Researcher: The target is the probable endolytic peptidoglycan transglycosylase RlpA: MRRIFLISALIFLASCAPGGHQWVEYGIASWYGPGFHGRRTASGEVFDMYKLTAAHNHLPFGTIVEVTNLENGKKVTVRINDRGPHKRGRIIDLSYRAAQKIGLIGPGLARVRVRVLKWGKRP

The starting minibinder is: QIDLDKMYEKFLKRGGKISKEEFIKIAKKWIKELLEVDPKISPELLEKAFINWILDEDEDRKQQ

Co-folded model of the target and the binder:
Amino acid sequence: MRRIFLISALIFLASCAPGGHQWVEYGIASWYGPGFHGRRTASGEVFDMYKLTAAHNHLPFGTIVEVTNLENGKKVTVRINDRGPHKRGRIIDLSYRAAQKIGLIGPGLARVRVRVLKWGKRP
Amino acid sequence: QIDLDKMYEKFLKRGGKISKEEFIKIAKKWIKELLEVDPKISPELLEKAFINWILDEDEDRKQQ
Repeated sequence: MRRIFLISALIFLASCAPGGHQWVEYGIASWYGPGFHGRRTASGEVFDMYKLTAAHNHLPFGTIVEVTNLENGKKVTVRINDRGPHKRGRIIDLSYRAAQKIGLIGPGLARVRVRVLKWGKRP
Repeated sequence: QIDLDKMYEKFLKRGGKISKEEFIKIAKKWIKELLEVDPKISPELLEKAFINWILDEDEDRKQQ
């Protein structure tokens, strides 16, 4: 009997200065399977596996995030352009290219930290 | 080269429950599609990626 990993979301709000808000989330990352290349994302953009993009369920499209693979320390910066993942315990789906950069292709899943660098404009 | 029978044996040893016929069908499609977008991926990395992917799909079904 397996339990779903509990996701701890840590949201830090820096209240002292404009743009001082920091948003950080911890959870499981995965990557798009090979069959998604060329399909239209929820933002309307065509998914291109070679671009540094990702799916997130709540962050505004265009948001720039740093994704750190906590199991190896590698980082990649991606732009949110899609919605998902829809599997329990997962917080972000990476493009193939982004997954390559943090060593996620082989393992398929990894614990990550997602940190907002720049908020996207609303859809 | 990619040895699907060997991959199935590894899948079974790690608790996989999909039939060999279904496993090979899924593997051929998935691998073909991945190689179309990354033809230089090493066979070793490709095998690891697929086995982990298919085990994750199989495990989700068993958690229902």

All structures and binding outcomes here come from computation, not measurement.

The first design combines E33L, V37A, A49S and E59D. What happens?

Modeller: Binder E33 rests on target P34, and binder A49 on target I105. Binder V37 packs against target M49 and makes a backbone hydrogen bond to target Y50, while binder E59 has no lasting contact. Predicted affinity decreases sharply, and no reliable pose emerges. Lost nonpolar packing at binder positions 37 and 49 may contribute, but the mutations cannot be judged separately.

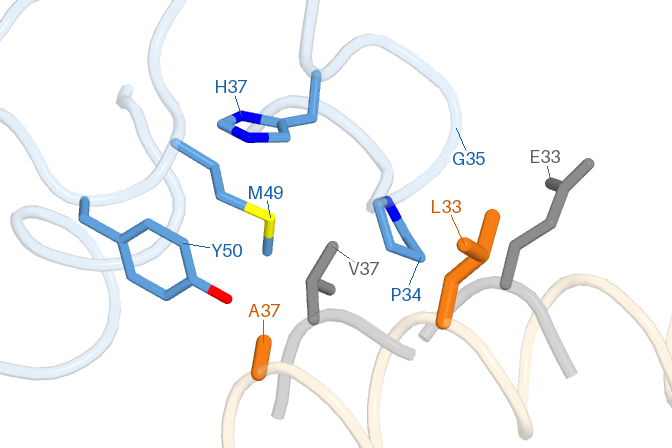
Binder V37A and E33L near target P34, M49 and Y50, with old side chains gray, new ones orange and target residues blue. Here and below, any dashes link polar atoms that lie close in one sampled model; the text follows the consensus of the predictions, so the two can differ.

Researcher: What about D38L on the starting design?

Modeller: Binder D38, in a loop, hydrogen-bonds to target Y96 and Q100 and also packs on that tyrosine. With leucine there is a large decrease in predicted affinity and no dependable pose. Leucine is similar in size but its side chain cannot hydrogen-bond, so those polar links probably anchor the loop.

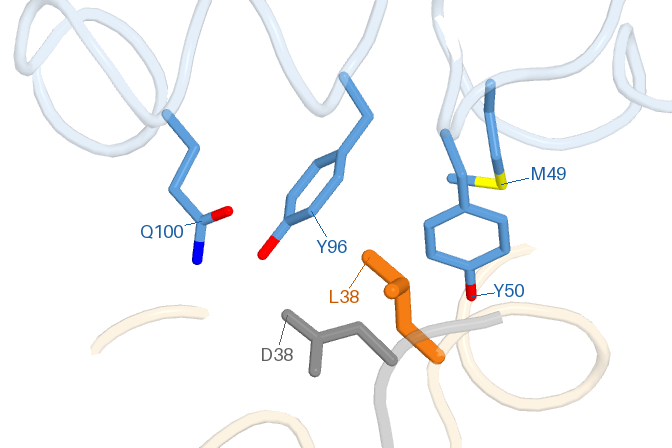
Binder D38L with target M49, Y50, Y96 and Q100.

Researcher: And Q64E?

Modeller: Binder Q64 ends the chain and has no steady contact with the target. Predicted affinity is essentially unchanged, so the starting design remains the parent. The glutamate also finds no partner, which probably explains the indifference. Elsewhere, binder V37 picks up a contact with target Y96.

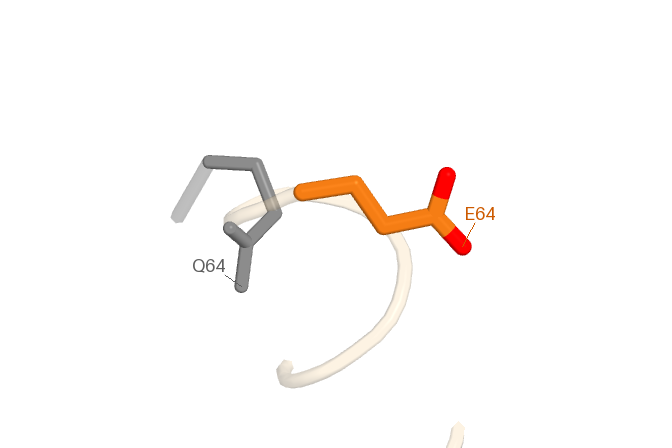
Binder Q64E, with the old binder laid onto the new pose and no target residue near enough to draw.

Researcher: How do L34Q, V37I, K48A and N52F fare together?

Modeller: In the binder's second helix, L34 packs on target P34 and Y96, and V37 meets target M49 and Y50. In its third, K48 lies against target G106, while N52 hydrogen-bonds to that glycine's backbone and touches target P107. Predicted affinity decreases greatly, leaving no trustworthy pose. Making a nonpolar contact polar and removing a hydrogen-bonding amide could both hurt, though neither is isolated.

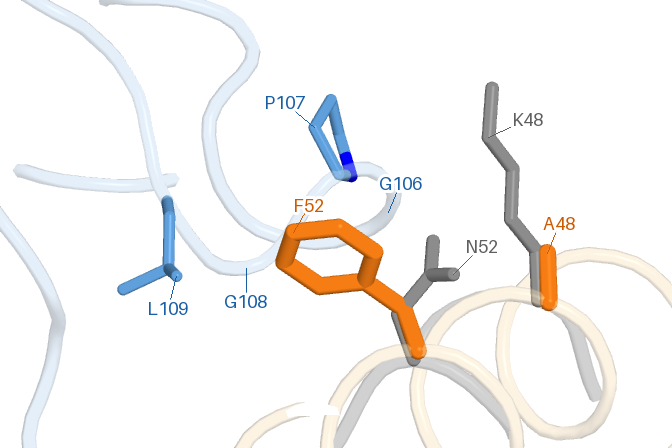
Binder N52F and K48A laid onto the parent's pose, near target G106, P107 and L109.

Researcher: What does D56E do?

Modeller: Binder D56, in the third helix, forms salt bridges with target K87 and R90. Predicted affinity holds about level, and the parent stays. Glutamate keeps the bridge to target R90, loses the one to K87 and reaches L109, so the new packing may offset the lost charge pair.

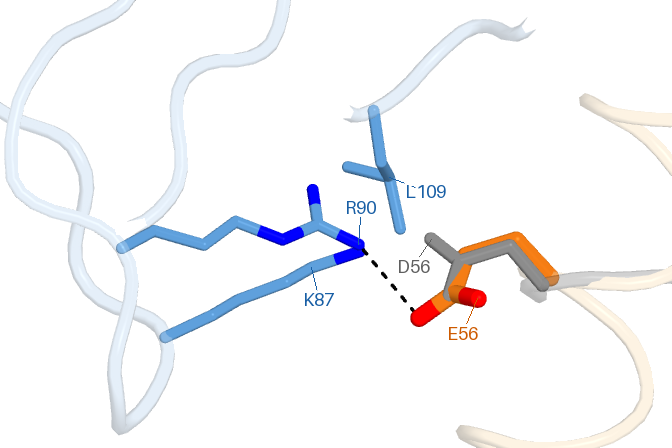
Binder D56E with target K87, R90 and L109.

Researcher: Suppose the charge is reversed with K48E?

Modeller: The binder's lysine packs against G106 in a target loop. Predicted affinity increases, and this design becomes the parent. Glutamate touches the same glycine, so the contacts do not explain the gain. An acidic side chain may better suit a target surface that carries basic residues such as K87 and R90.

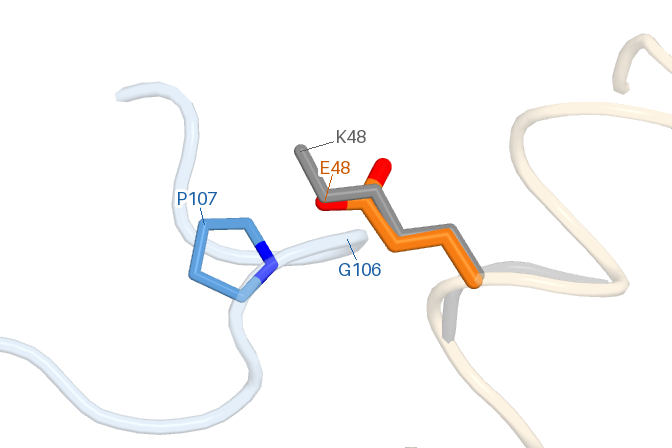
Binder K48E beside target G106 and P107.

Researcher: On that parent, what comes of E33T, L34M, D56S and E57N?

Modeller: Binder E33 touches target P34, and binder L34 now sits against target W31, P34 and Y96. Binder D56 pairs with target K87 and R90, and binder E57 with target K87. The set brings a decrease in predicted affinity and is dropped. Threonine and methionine keep their predecessors' contacts, but serine only grazes the basic pair and asparagine has no stable partner. Losing those salt bridges with nothing in return is a plausible cause.

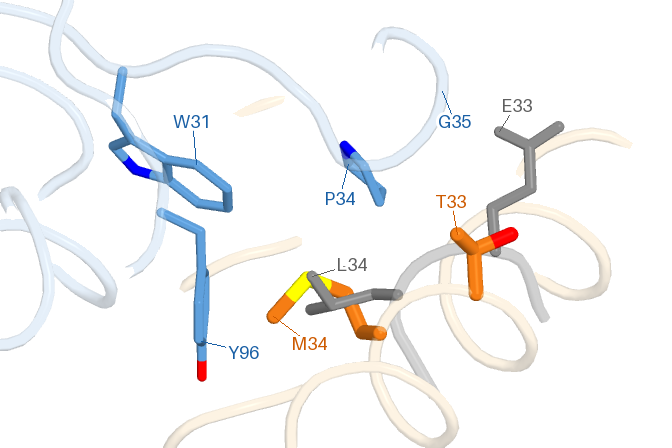
Binder L34M and E33T with target W31, P34, G35 and Y96.

Researcher: What about E33A alone?

Modeller: Binder E33 packs on the ring of target P34. Predicted affinity shows no real change, and the mutation is not kept. Alanine still touches the proline, suggesting that this contact needs only the base of the side chain.

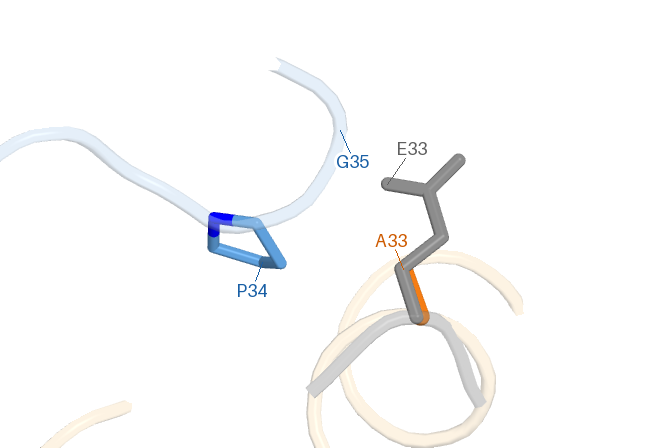
Binder E33A next to target P34 and G35.

Researcher: And its neighbour, with L34D?

Modeller: Binder L34 sits among the rings of target W31, P34 and Y96. Here predicted affinity decreases steeply, and the binder has no credible placement. Aspartate probably brings a charge that is costly to bury and too little carbon to cover those rings. That fits methionine retaining the contacts and the glutamine-containing design losing its pose.

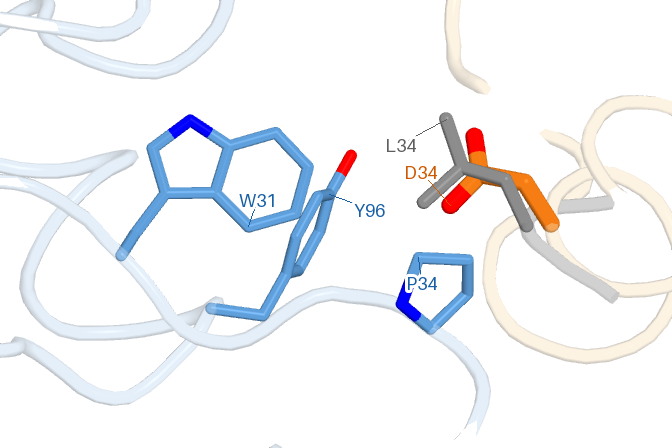
Binder L34D laid onto the parent's pose, with target W31, P34 and Y96.

Researcher: What happens with Q1E and V37R?

Modeller: Binder Q1 makes no persistent contact. Binder V37 packs on target M49, Y50 and Y96, with its backbone hydrogen bond to Y50. The pair increases predicted affinity, and both mutations join K48E in the parent. Arginine keeps that bond and the packing on target M49, trading the tyrosine packing for target H37. Its length may let it cover more of this loop surface. Binder E1 has no steady partner, making arginine the likelier contributor, though this is unproven.

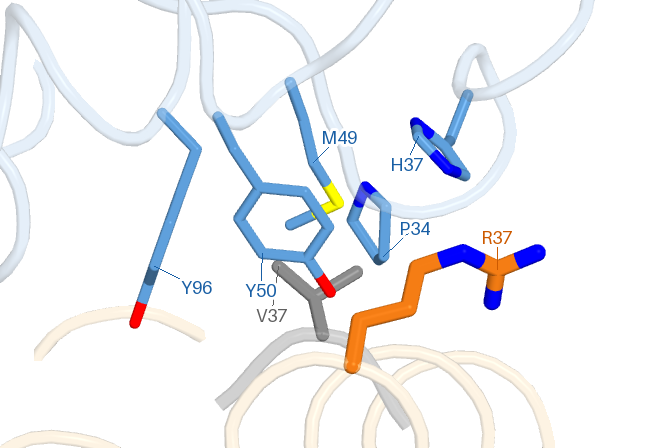
Binder V37R with target P34, H37, M49, Y50 and Y96.

Researcher: How about E48D?

Modeller: Binder E48 lies against target G106. Shortening it decreases predicted affinity, so glutamate stays. Aspartate has the same charge but hardly reaches the glycine, which suggests that length matters here too. Aspartate also tends to favor a helix less.

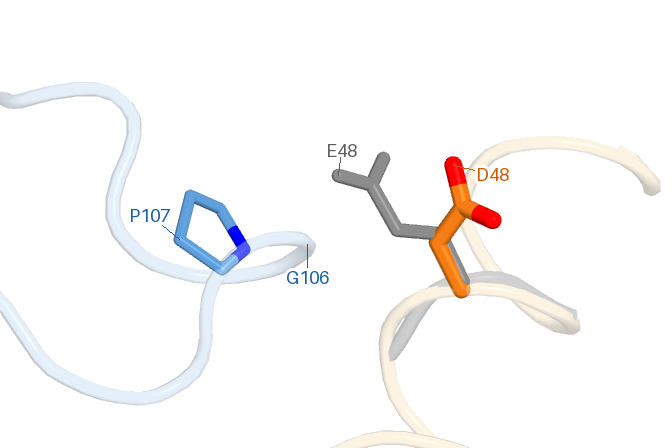
Binder E48D near target G106 and P107.

Researcher: What is the effect of N52Q with E57R?

Modeller: Binder N52 hydrogen-bonds to the backbone of target G106 and packs on P107, while binder E57 forms a salt bridge with target K87. The decrease in predicted affinity is large, and neither is kept. Glutamine still touches the proline but loses the hydrogen bond, perhaps because its amide sits too far out. Arginine makes no steady contact and may be repelled by the lysine. Either could be responsible.

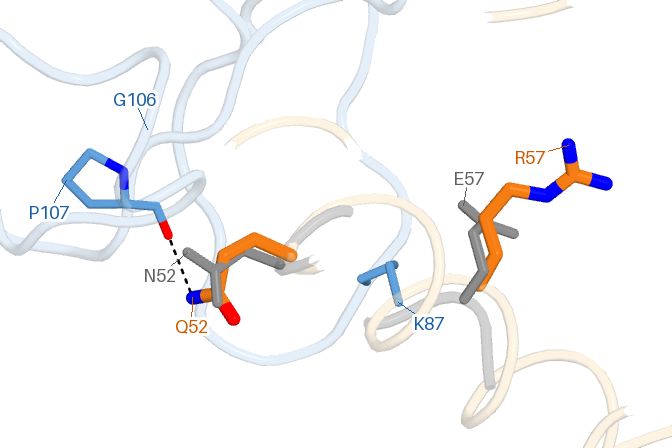
Binder N52Q and E57R with target K87, G106 and P107.

Researcher: And D56Q?

Modeller: Binder D56 still has its salt bridges to target K87 and R90. Predicted affinity comes out about the same, leaving the parent as it is. Glutamine gives up the bridges but packs on target R90 and L109. As with glutamate, extra reach seems to compensate, which serine could not offer.

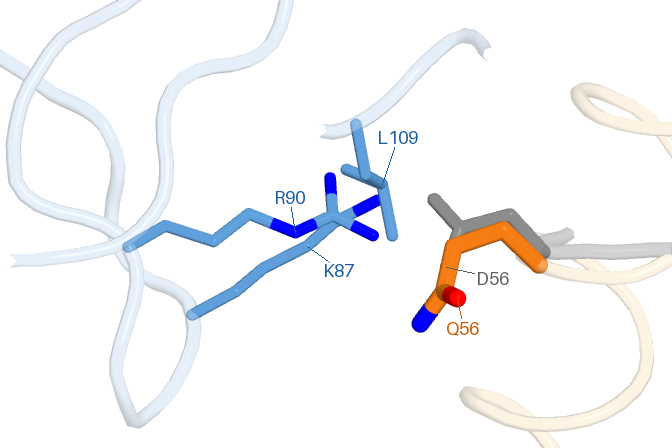
Binder D56Q with target K87, R90 and L109.

Researcher: What if D56Q comes with K17T, A27G and E33D?

Modeller: Binder K17, in a loop, and A27, in the second helix, have no regular target contact. Binder E33 touches target P34, and binder D56 pairs with target K87 and R90. This time predicted affinity increases, and all four enter the parent. Binder Q56 packs on target R90 and L109 and now hydrogen-bonds to R90, while binder D33 keeps the proline contact. Binder T17 and G27 stay off the interface, and binder E57 loses its salt bridge. The new hydrogen bond may help, but D56Q alone is neutral, so no single mutation earns the credit.

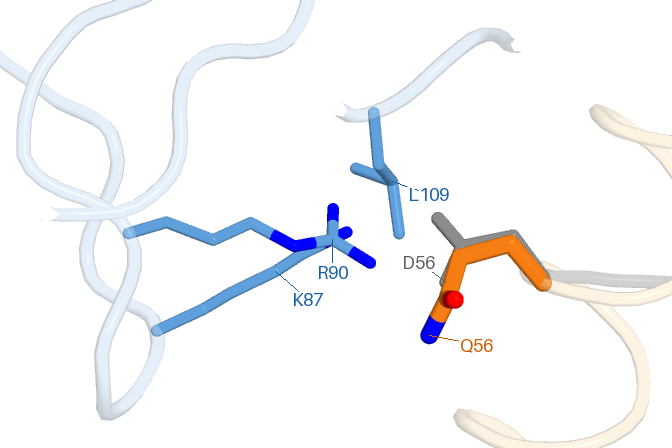
Binder D56Q, from the combined design, with target K87, R90 and L109.

Researcher: How does that parent respond to D33F and A49Y?

Modeller: Binder D33 rests on target P34, and binder A49 on target I105. Predicted affinity decreases heavily, with no convincing pose. An aromatic ring may not fit where alanine meets the isoleucine, although the phenylalanine could also be to blame.

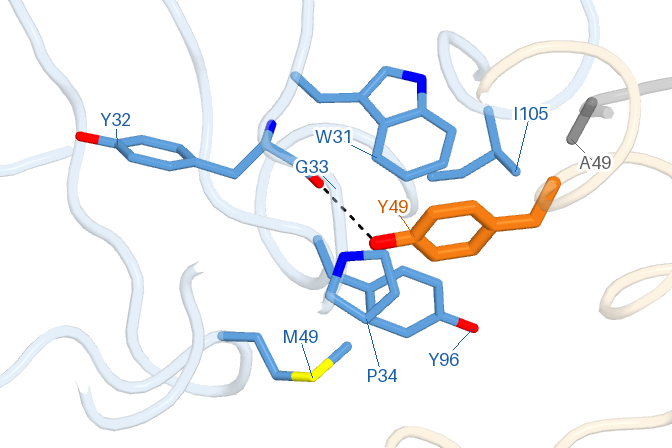
Binder A49Y with target W31, P34, M49, Y96 and I105.

Researcher: What about W30V?

Modeller: Binder W30, in the second helix, packs against target W31 and P34. Valine causes a major decrease in predicted affinity and is not kept. It loses the target tryptophan and only brushes the proline, so the broad indole ring probably supplies packing that a small side chain cannot.

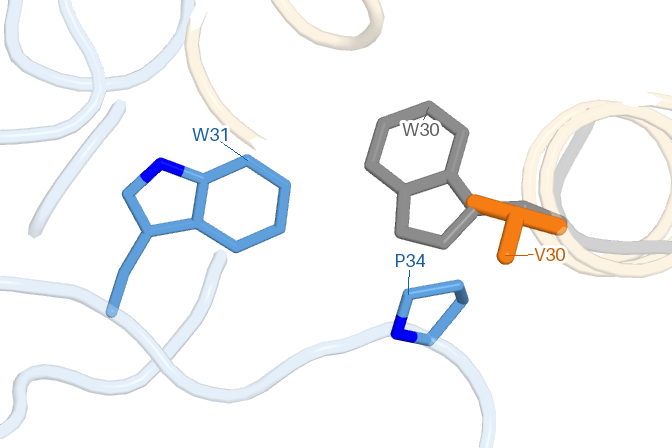
Binder W30V facing target W31 and P34.

Researcher: And N52M with D60Q?

Modeller: Binder N52 has its hydrogen bond to the backbone of target G106 and its contact with P107. Binder D60 forms a salt bridge with target K87. Predicted affinity decreases, and the parent stands. Methionine retains only the proline contact, glutamine merely packs on the lysine, and binder Q56 loses its packing on target R90. The missing polar interactions probably matter, though their shares are unknown.

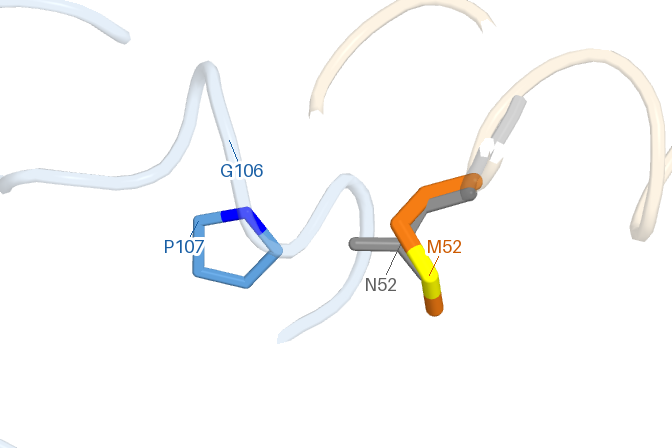
Binder N52M beside target G106 and P107.

Researcher: Which design is best overall?

Modeller: The one carrying Q1E, K17T, A27G, E33D, V37R, K48E and D56Q. Its predicted affinity is far above the starting design's, and its interface is modelled with confidence.

Its sequence is: EIDLDKMYEKFLKRGGTISKEEFIKIGKKWIKDLLERDPKISPELLEEAFINWILQEDEDRKQQ

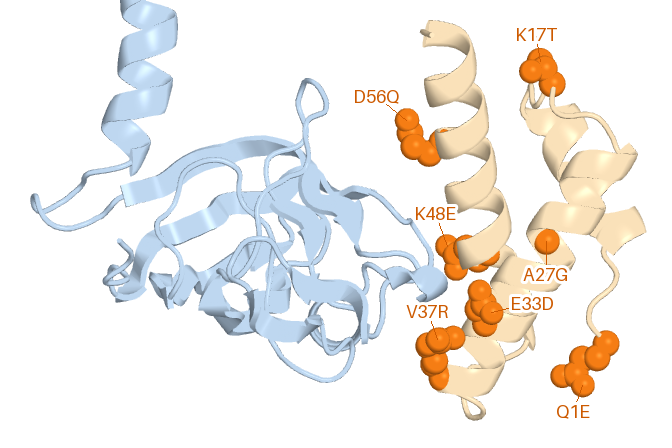
The final complex, with the target pale blue, the binder pale orange and side chains that differ from the start as orange spheres.

Researcher: So what does this target want from a binder?

Modeller: The predictions favor nonpolar packing on target W31, P34 and Y96, from a large aromatic at binder position 30 and leucine at 34. They also favor aspartate at binder 38, hydrogen-bonding to target Y96 and Q100. Single mutations at each of these positions are very costly. Binder 33 accepts alanine or an acid, and arginine at binder 37 appears to suit target H37 and M49.

Along the binder's third helix, the best design keeps L45 and a small A49 against target I105. Glutamate is favored over lysine or aspartate at binder 48. Asparagine at binder 52 bonds to the backbone of target G106, and every design replacing it does worse, though always alongside other mutations. Binder 56 can either pair with target R90 by charge or reach across to L109, and an acid at binder 60 complements target K87.

The predictions argue against shrinking binder W30, burying a charge at binder 34 or removing the hydrogen bonds of binder D38. More tentatively, they disfavor bulky rings at binder 33 or 49 and positive charge facing target K87.